# Nanobody substitutions against a Nif11 family protein

A methionine sat in the middle of a helical patch on the target, a Nif11 family protein from Hormoscilla sp. GUM202, with a proline, a histidine and a leucine nearby and charged residues around them. The binder was a 121-residue nanobody (VHH).

Target sequence: MTAFMNPEEKKQLISSLVERLQEHPHLLMRFSSVLDIVENIDDTCETASCTESKLIVEFQKMGKEALEDWGKTQEKKKAKACEQSQP

Starting nanobody: QVQLQESGGGLVQPGGSLRLSCAASGRISSNSLTSWFRQAPGKEREFVATAFWKLGITFYADSVQGRFTVSRDNAKNTVYLQMNSLKPEDTAVYYCAITQQNSDGDYESYWGQGTQVTVSS

Modelled complex:
Amino acid sequence: MTAFMNPEEKKQLISSLVERLQEHPHLLMRFSSVLDIVENIDDTCETASCTESKLIVEFQKMGKEALEDWGKTQEKKKAKACEQSQP
Amino acid sequence: QVQLQESGGGLVQPGGSLRLSCAASGRISSNSLTSWFRQAPGKEREFVATAFWKLGITFYADSVQGRFTVSRDNAKNTVYLQMNSLKPEDTAVYYCAITQQNSDGDYESYWGQGTQVTVSS
């Protein structure tokens, strides 16, 4: 097992990610859903094939949710650029 | 479908307290996210607090840490934001939002209409 950061650096990274995810509630919840599948929380899959099928669905939905949030970010950037470019 | 209604806003002096309520008209899933946002006049909506009920985890914006507390009344299907030591910069319309899965497995966010909080001397 290789450790690449000390406990304080790890805590700072996790805190940063959690703070950023507050602005992305669908991604926050989707990531939690993916982890539930990985950890087999509900004992819903006994095979890798079953697990893979569930993850594919989650990743497709995650991609959709990420692109939607990217789009919202681009809209905010365009609005700010317009305001700053006015005399 | 979930409909949300905030209440409990009003006018309060600096240093005062208010408790906002967010009552839901549908079942809030145990695997759901409650978020509080606020928007002051002429500013963008900003994050205030989040509760992830499944794990019992809460997060707060730095500007409210230690002064605001999120809680839930399981029997009343209601979420609360306790706001203590209020400052003029806390003046805003406060919104609650709940994010949970719909029947298709998509995450959707449901928003209340907002409640005005005014902190003025």

All structures were modeled and all effects on binding estimated from them, with nothing tested experimentally. Residues were numbered sequentially along each chain, without an antibody numbering scheme.

In the starting model, binder L33 (CDR1), F52 (CDR2) and Y107 (CDR3) surrounded that methionine, target M29. Binder K54 and D106 formed salt bridges with target D36 and K61, respectively. Substitutions below always refer to the binder, and each mutant was built from and compared with the best design so far.

## The CDR loops around target H26 and M29

F59→L with T99→V was checked in silico and looked like a wash. In CDR2, leucine only grazed target V18 and Q22, where phenylalanine had packed, and binder T50 lost its hold on Q22. In CDR3, valine kept the contact with target P25 and added H26. Gains and losses may have cancelled, and neither substitution was kept.

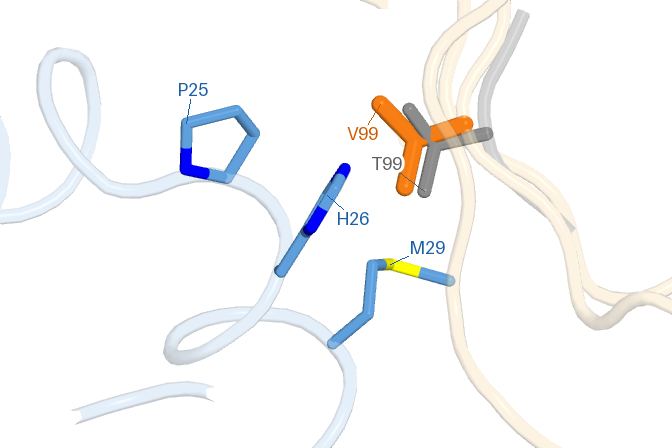
T99→V beside target P25, H26 and M29, with the old side chain gray, the new one orange and target residues blue. Dashes in these pictures mark polar contacts in a single prediction; the text counts only contacts that most of the models share.

For Q101→R with Y107→F, both in CDR3, the prediction was favorable. Glutamine had only brushed target R30 and S33, whereas arginine formed a salt bridge with E58, despite lying near the like-charged R30. Phenylalanine gave up tyrosine's hydrogen bond to target S33 but still packed against H26, M29 and R30, and added E65. The pose also shifted, so the credit could not be divided. This mutant became the best design so far.

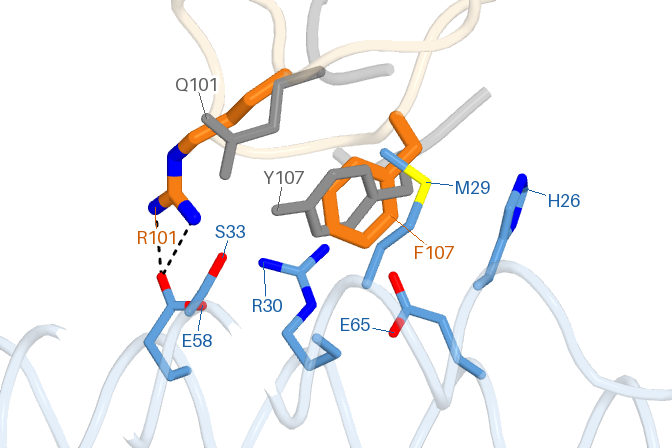
Y107→F and Q101→R with target H26, M29, R30, S33, E58 and E65.

With N31→R and T99→I engineered in, the nanobody was predicted to be an essentially unchanged partner. In CDR1, position 31 traded a hydrogen bond to target S33 for a salt bridge with D42. Isoleucine at 99 touched target H26 as well as M29. The new contacts brought no clear benefit, and the pair was set aside.

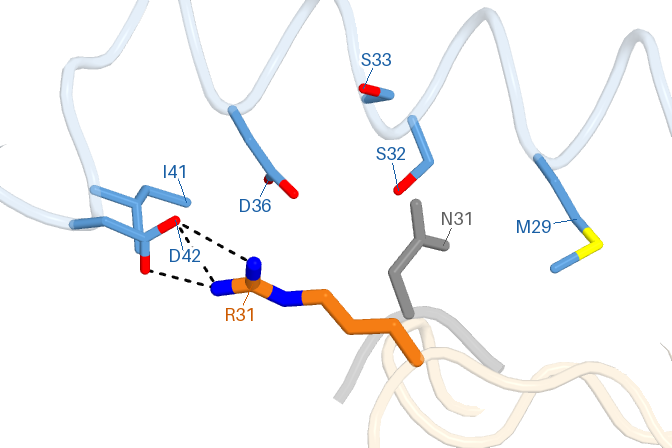
N31→R near target S33, D36 and D42.

Q100→F with F107→V looked like a large downgrade in silico. CDR3 position 100 hardly reached target M29 with either side chain. Valine at 107 kept target H26 and M29 but no longer reached R30 or E65, and several CDR2 contacts were lost. Removing the broad ring seemed the likelier cause, though it was not tested alone.

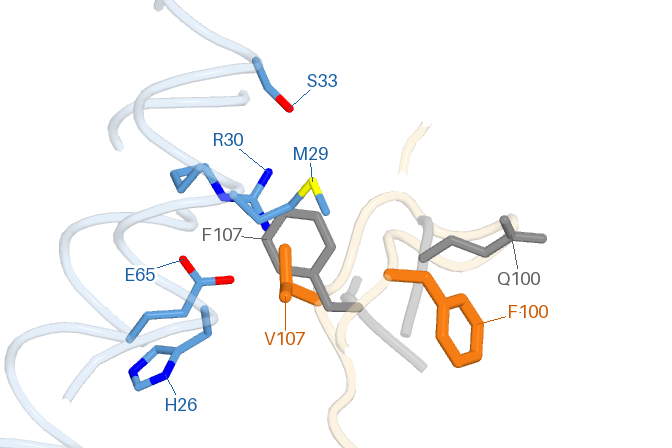
F107→V and Q100→F with target H26, M29, R30, S33 and E65.

S32→D with S109→D came out favorable in the prediction. Binder position 32, in CDR1, stayed at the fringe of target M29. In CDR3, aspartate at 109 hydrogen-bonded to target H26, where serine no longer had a steady contact; a carboxylate is a good acceptor for a histidine NH. Binder K54 and R101 also gained hydrogen bonds to target S32 and S33, respectively. Both substitutions were carried forward in the new best design so far.

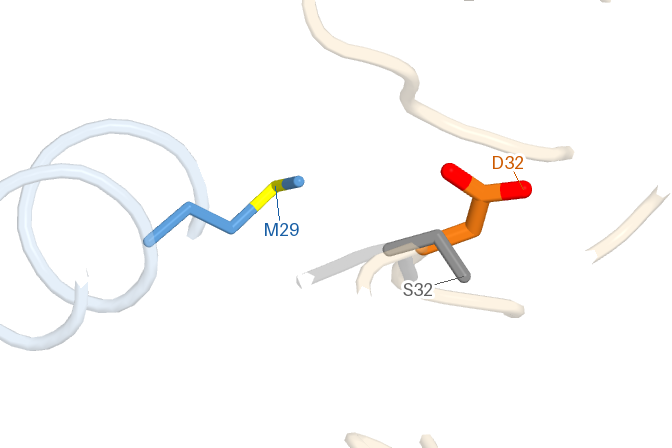
Binder S32→D beside target M29.

Introducing L33→E and G105→P made the nanobody a much looser partner by prediction. Leucine had rested on target P25 and M29, and the CDR3 glycine had made a backbone hydrogen bond to target R30. The mutant could not be placed reliably, so its contacts were unknown. A charge against a nonpolar patch or a proline stiffening the loop could each have been responsible.

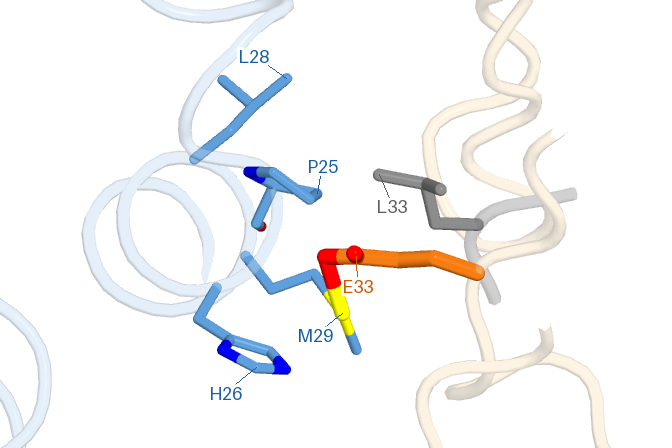
L33→E with target P25, H26, L28 and M29.

Checked computationally, R101→Y with D109→N appeared to be a major downgrade. Tyrosine still hydrogen-bonded to target E58, but the salt bridge and the bond to S33 were gone. Asparagine made only glancing contact with target H26. Both positions lost their charge together, so either could have accounted for the drop.

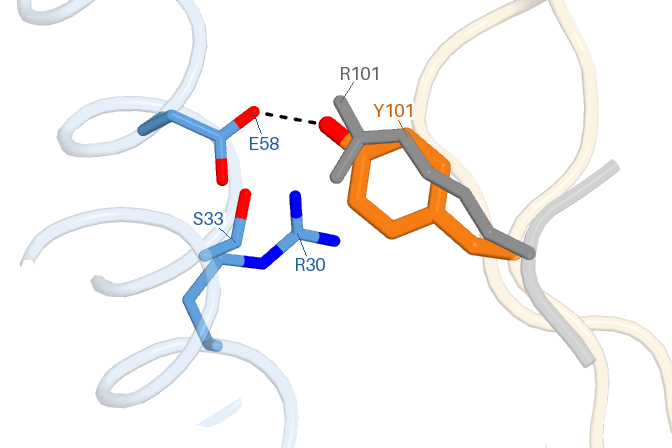
R101→Y with target R30, S33 and E58.

F59→Y with D109→E had no appreciable predicted effect. Tyrosine stayed on target V18 and Q22 and exchanged L28 for E19. Glutamate only skimmed target P25 and H26, losing the hydrogen bond. This suggested that the bond was dispensable, at least with a negative charge still at 109. Neither substitution was adopted.

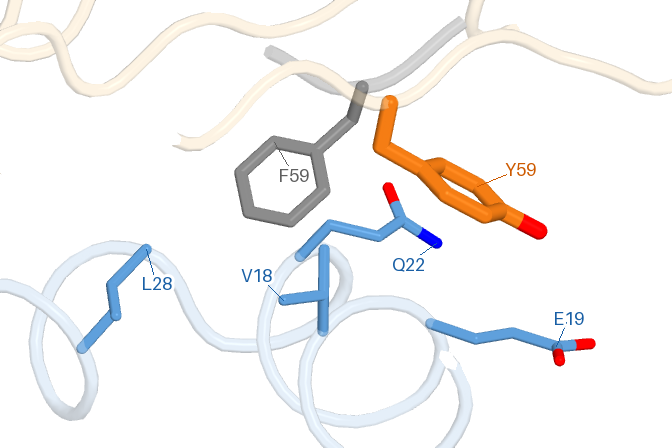
F59→Y with target V18, E19, Q22 and L28.

A nanobody carrying L33→W and G105→I was expected to bind far more loosely. No trustworthy arrangement of the complex emerged. Tryptophan may have been too large for leucine's place against target P25 and M29, or a branched residue may have distorted the loop where glycine's backbone met target R30.

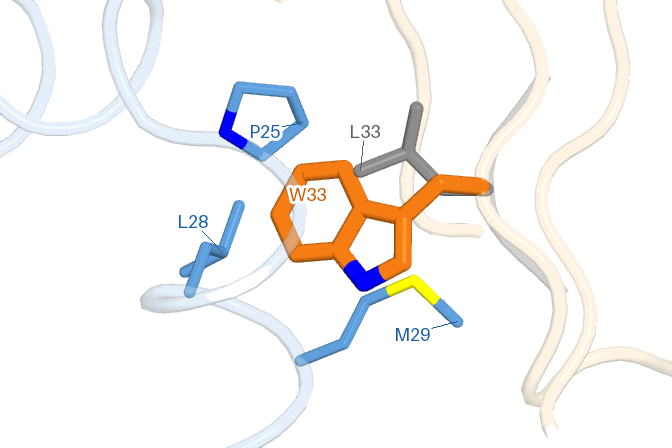
L33→W laid onto the earlier design's pose, with target P25, L28 and M29.

## The CDR2 face and its neighbors

F52→R with F59→N looked like a downgrade in silico. Arginine kept target M29 and hydrogen-bonded to target S32, but lost phenylalanine's packing on L28. Asparagine lost L28 too and made little contact with V18 or Q22. Binder K54 also lost its salt bridge to target D36. Polar side chains probably covered this partly hydrophobic face less well than the rings had.

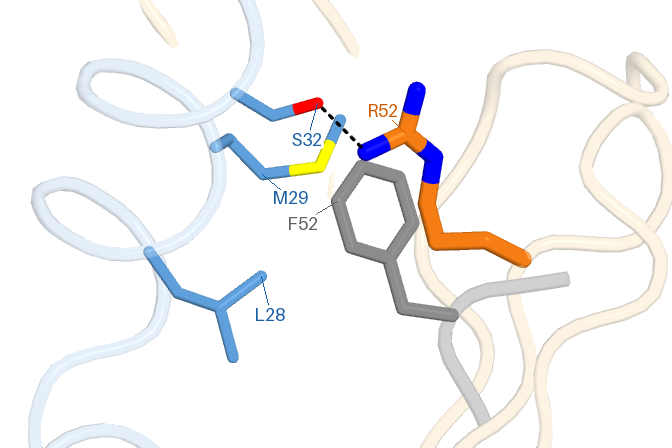
F52→R with target L28, M29 and S32.

For K54→F with F107→Q, the computed verdict was strongly unfavorable, and the complex had no dependable pose. The pair removed both the CDR2 lysine that engaged target S32 and D36 and the CDR3 ring that lay across H26, M29, R30 and E65. Phenylalanine cannot form a salt bridge and glutamine offers little nonpolar surface, so either loss could have mattered.

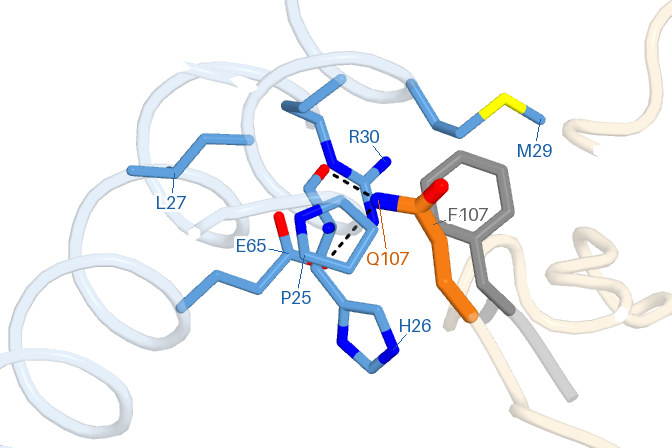
F107→Q with target H26, M29, R30, E65 and their neighbors.

Engineering in L33→I and D109→G gave a much looser predicted partner. Isoleucine touched target P25 and M29 just as leucine had, while glycine left target H26 without its aspartate partner. Binder F47 and T99 also came away from target Q22 and M29, respectively. The change at 109 was the more visible one, but isoleucine's different branching could not be ruled out.

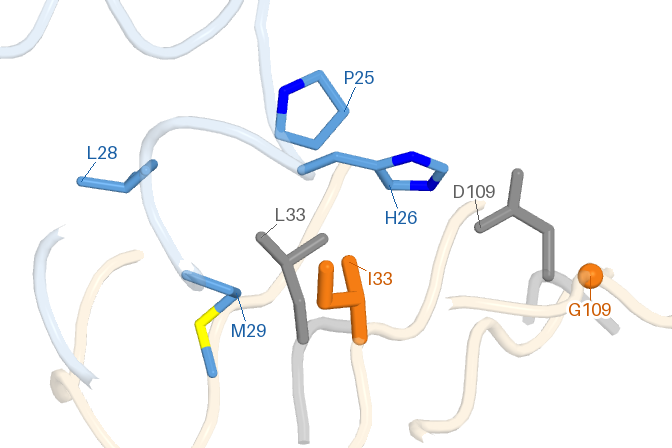
L33→I and D109→G with target P25, H26, L28 and M29.

F52→Y with I57→L, both in CDR2, was a wash when modeled. Tyrosine preserved the packing on target L28, M29 and S32 and added a hydrogen bond to that serine. Leucine lost isoleucine's contact with target V18. Both effects were either small or offsetting, and the best design so far stayed as it was.

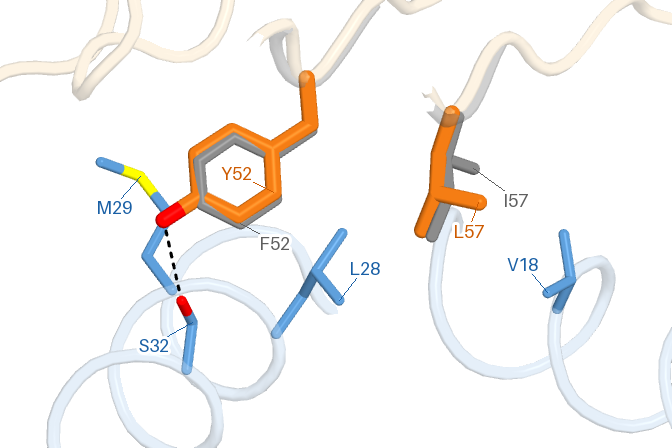
F52→Y and I57→L with target V18, L28, M29 and S32.

## CDR1, CDR3 and the residues beside the contact surface

T34→V in CDR1 with E108→D in CDR3 was computed to be favorable. Neither position held a steady contact with the target before or after, so direct contacts did not explain the result. Elsewhere, binder L33 and I57 gained packing on target L28, and binder L55 on target S32, perhaps through a small adjustment of the loops. Both substitutions joined the best design so far.

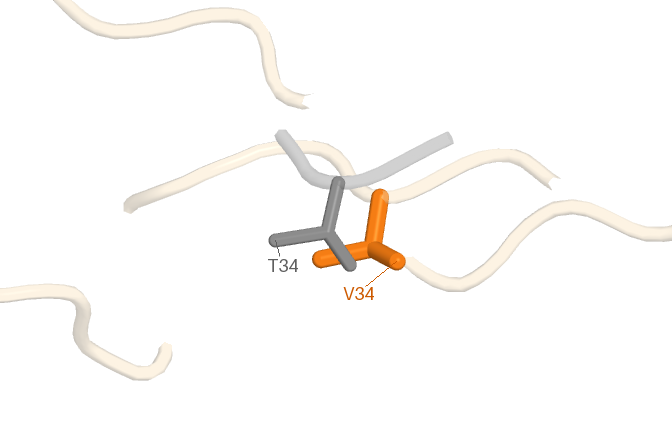
Binder T34→V, with no target residue close enough to be drawn.

With L33→R and D106→R built in, the prediction was for a far looser partner. Arginine at 33 hydrogen-bonded to target Q22 and still touched P25 and M29, but lost L28. The charge reversal at 106, in CDR3, removed the salt bridge with target K61 and left a positive side chain just within reach of K61 and R30. Both charges plausibly suited their surroundings poorly.

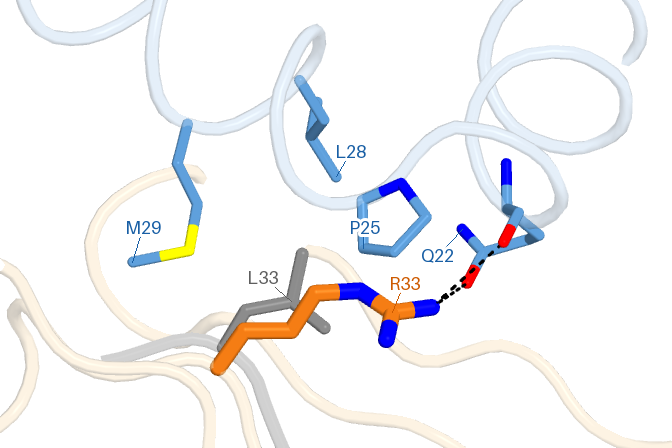
L33→R with target Q22, P25, L28 and M29.

D32→S with F52→Y was checked in silico and made little difference. Serine, like aspartate, hardly touched target M29, and tyrosine again added a hydrogen bond to target S32. This hinted that the earlier gain from the two aspartates owed more to binder D109, although the accompanying tyrosine left that unproven. Binder D32 and F52 were retained.

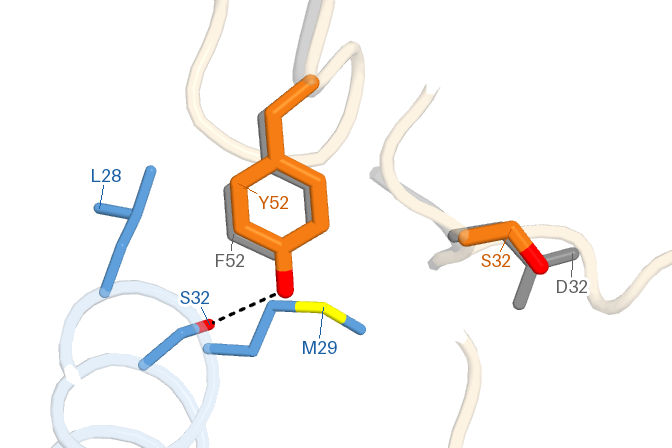
F52→Y and binder D32→S with target L28, M29 and S32.

L33→E with I57→N was strongly unfavorable by prediction. Glutamate kept only target M29, giving up P25 and L28, and asparagine lost isoleucine's packing on target V18 and L28. Binder F52, K54 and L55 lost contacts as well. The likely cost was placing polar groups where the target presented hydrocarbon.

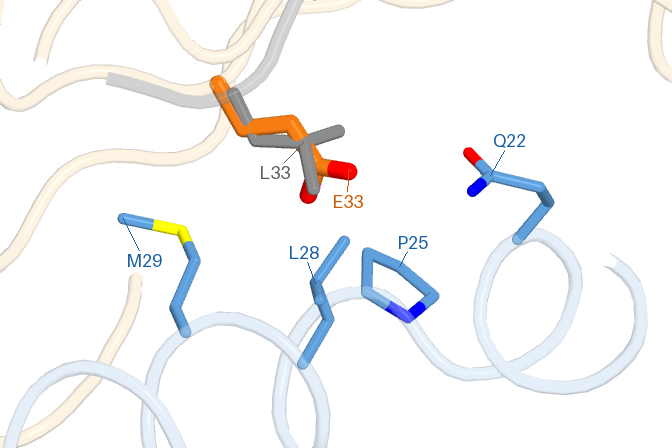
L33→E with target Q22, P25, L28 and M29.

Adding Q100→E and G105→L produced a looser partner in the model. Position 100 remained peripheral to target M29. Leucine preserved the backbone hydrogen bond to target R30 and even added packing on K61, so the contacts did not account for the decline. Strain in a loop suited to glycine was one possibility, and the new charge at 100 another.

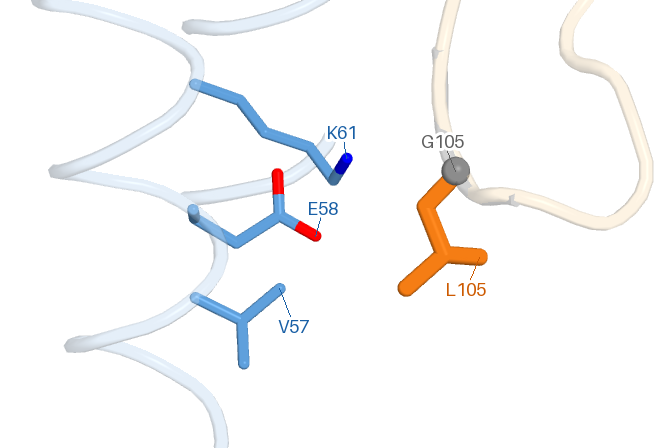
G105→L with target V57, E58 and K61.

G105→Q with F107→I looked like a severe downgrade computationally. Glutamine kept the backbone bond to target R30 and touched target V57. Isoleucine packed against target H26, M29 and R30 and made a backbone hydrogen bond to H26, but lost E65. Binder L33 and I57 also slipped off target L28. Touching many of the same residues may not have replaced a flat ring, though the loss of glycine could also have been responsible.

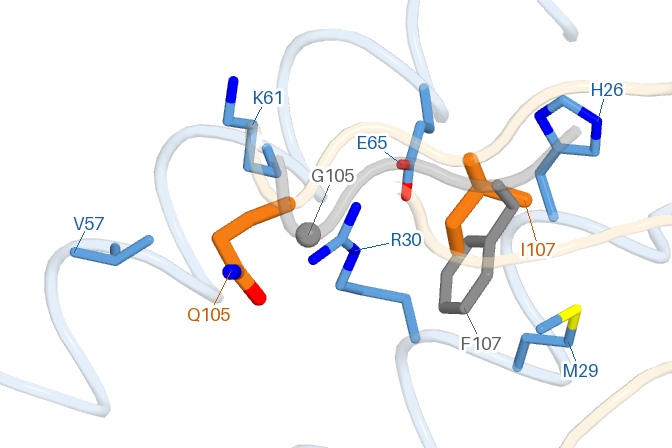
F107→I and G105→Q with target H26, M29, R30, V57, K61 and E65.

## The resulting complex

The best design overall carried S32→D, T34→V, Q101→R, Y107→F, E108→D and S109→D. It was predicted to be a far better binder than the starting nanobody, and its interface was modeled with confidence.

Final sequence: QVQLQESGGGLVQPGGSLRLSCAASGRISSNDLVSWFRQAPGKEREFVATAFWKLGITFYADSVQGRFTVSRDNAKNTVYLQMNSLKPEDTAVYYCAITQRNSDGDFDDYWGQGTQVTVSS

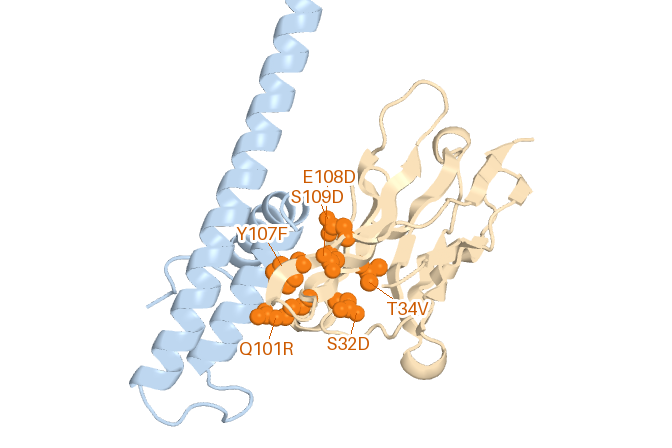
The whole final complex, with the target pale blue, the binder pale orange and the side chains that differ from the start shown as orange spheres.

## What this target wants from a binder

The predictions favored nonpolar cover over target P25, L28 and M29, supplied by leucine at binder 33 and phenylalanine or tyrosine at 52. They also favored an aromatic ring at binder 107, across target H26, M29 and R30. Hydrophobic residues at binder 57 and 59 extended the cover toward target V18 and Q22, with some freedom in their shape.

Around this core, the models favored complementary charges: binder K54 for target D36, R101 for E58, D106 for K61, and an acidic residue at 109 beside H26. Binder V34 and D108 were favored as a pair without steadily touching the target.

The changes to avoid were replacing binder L33, especially with a charged or bulky residue, giving G105 a side chain, removing the ring at 107, making 52, 57 and 59 strongly polar, and neutralizing or reversing the paired charges. Every such mutant fared worse in the predictions, although substitutions always came in pairs, so each individual preference remained an inference.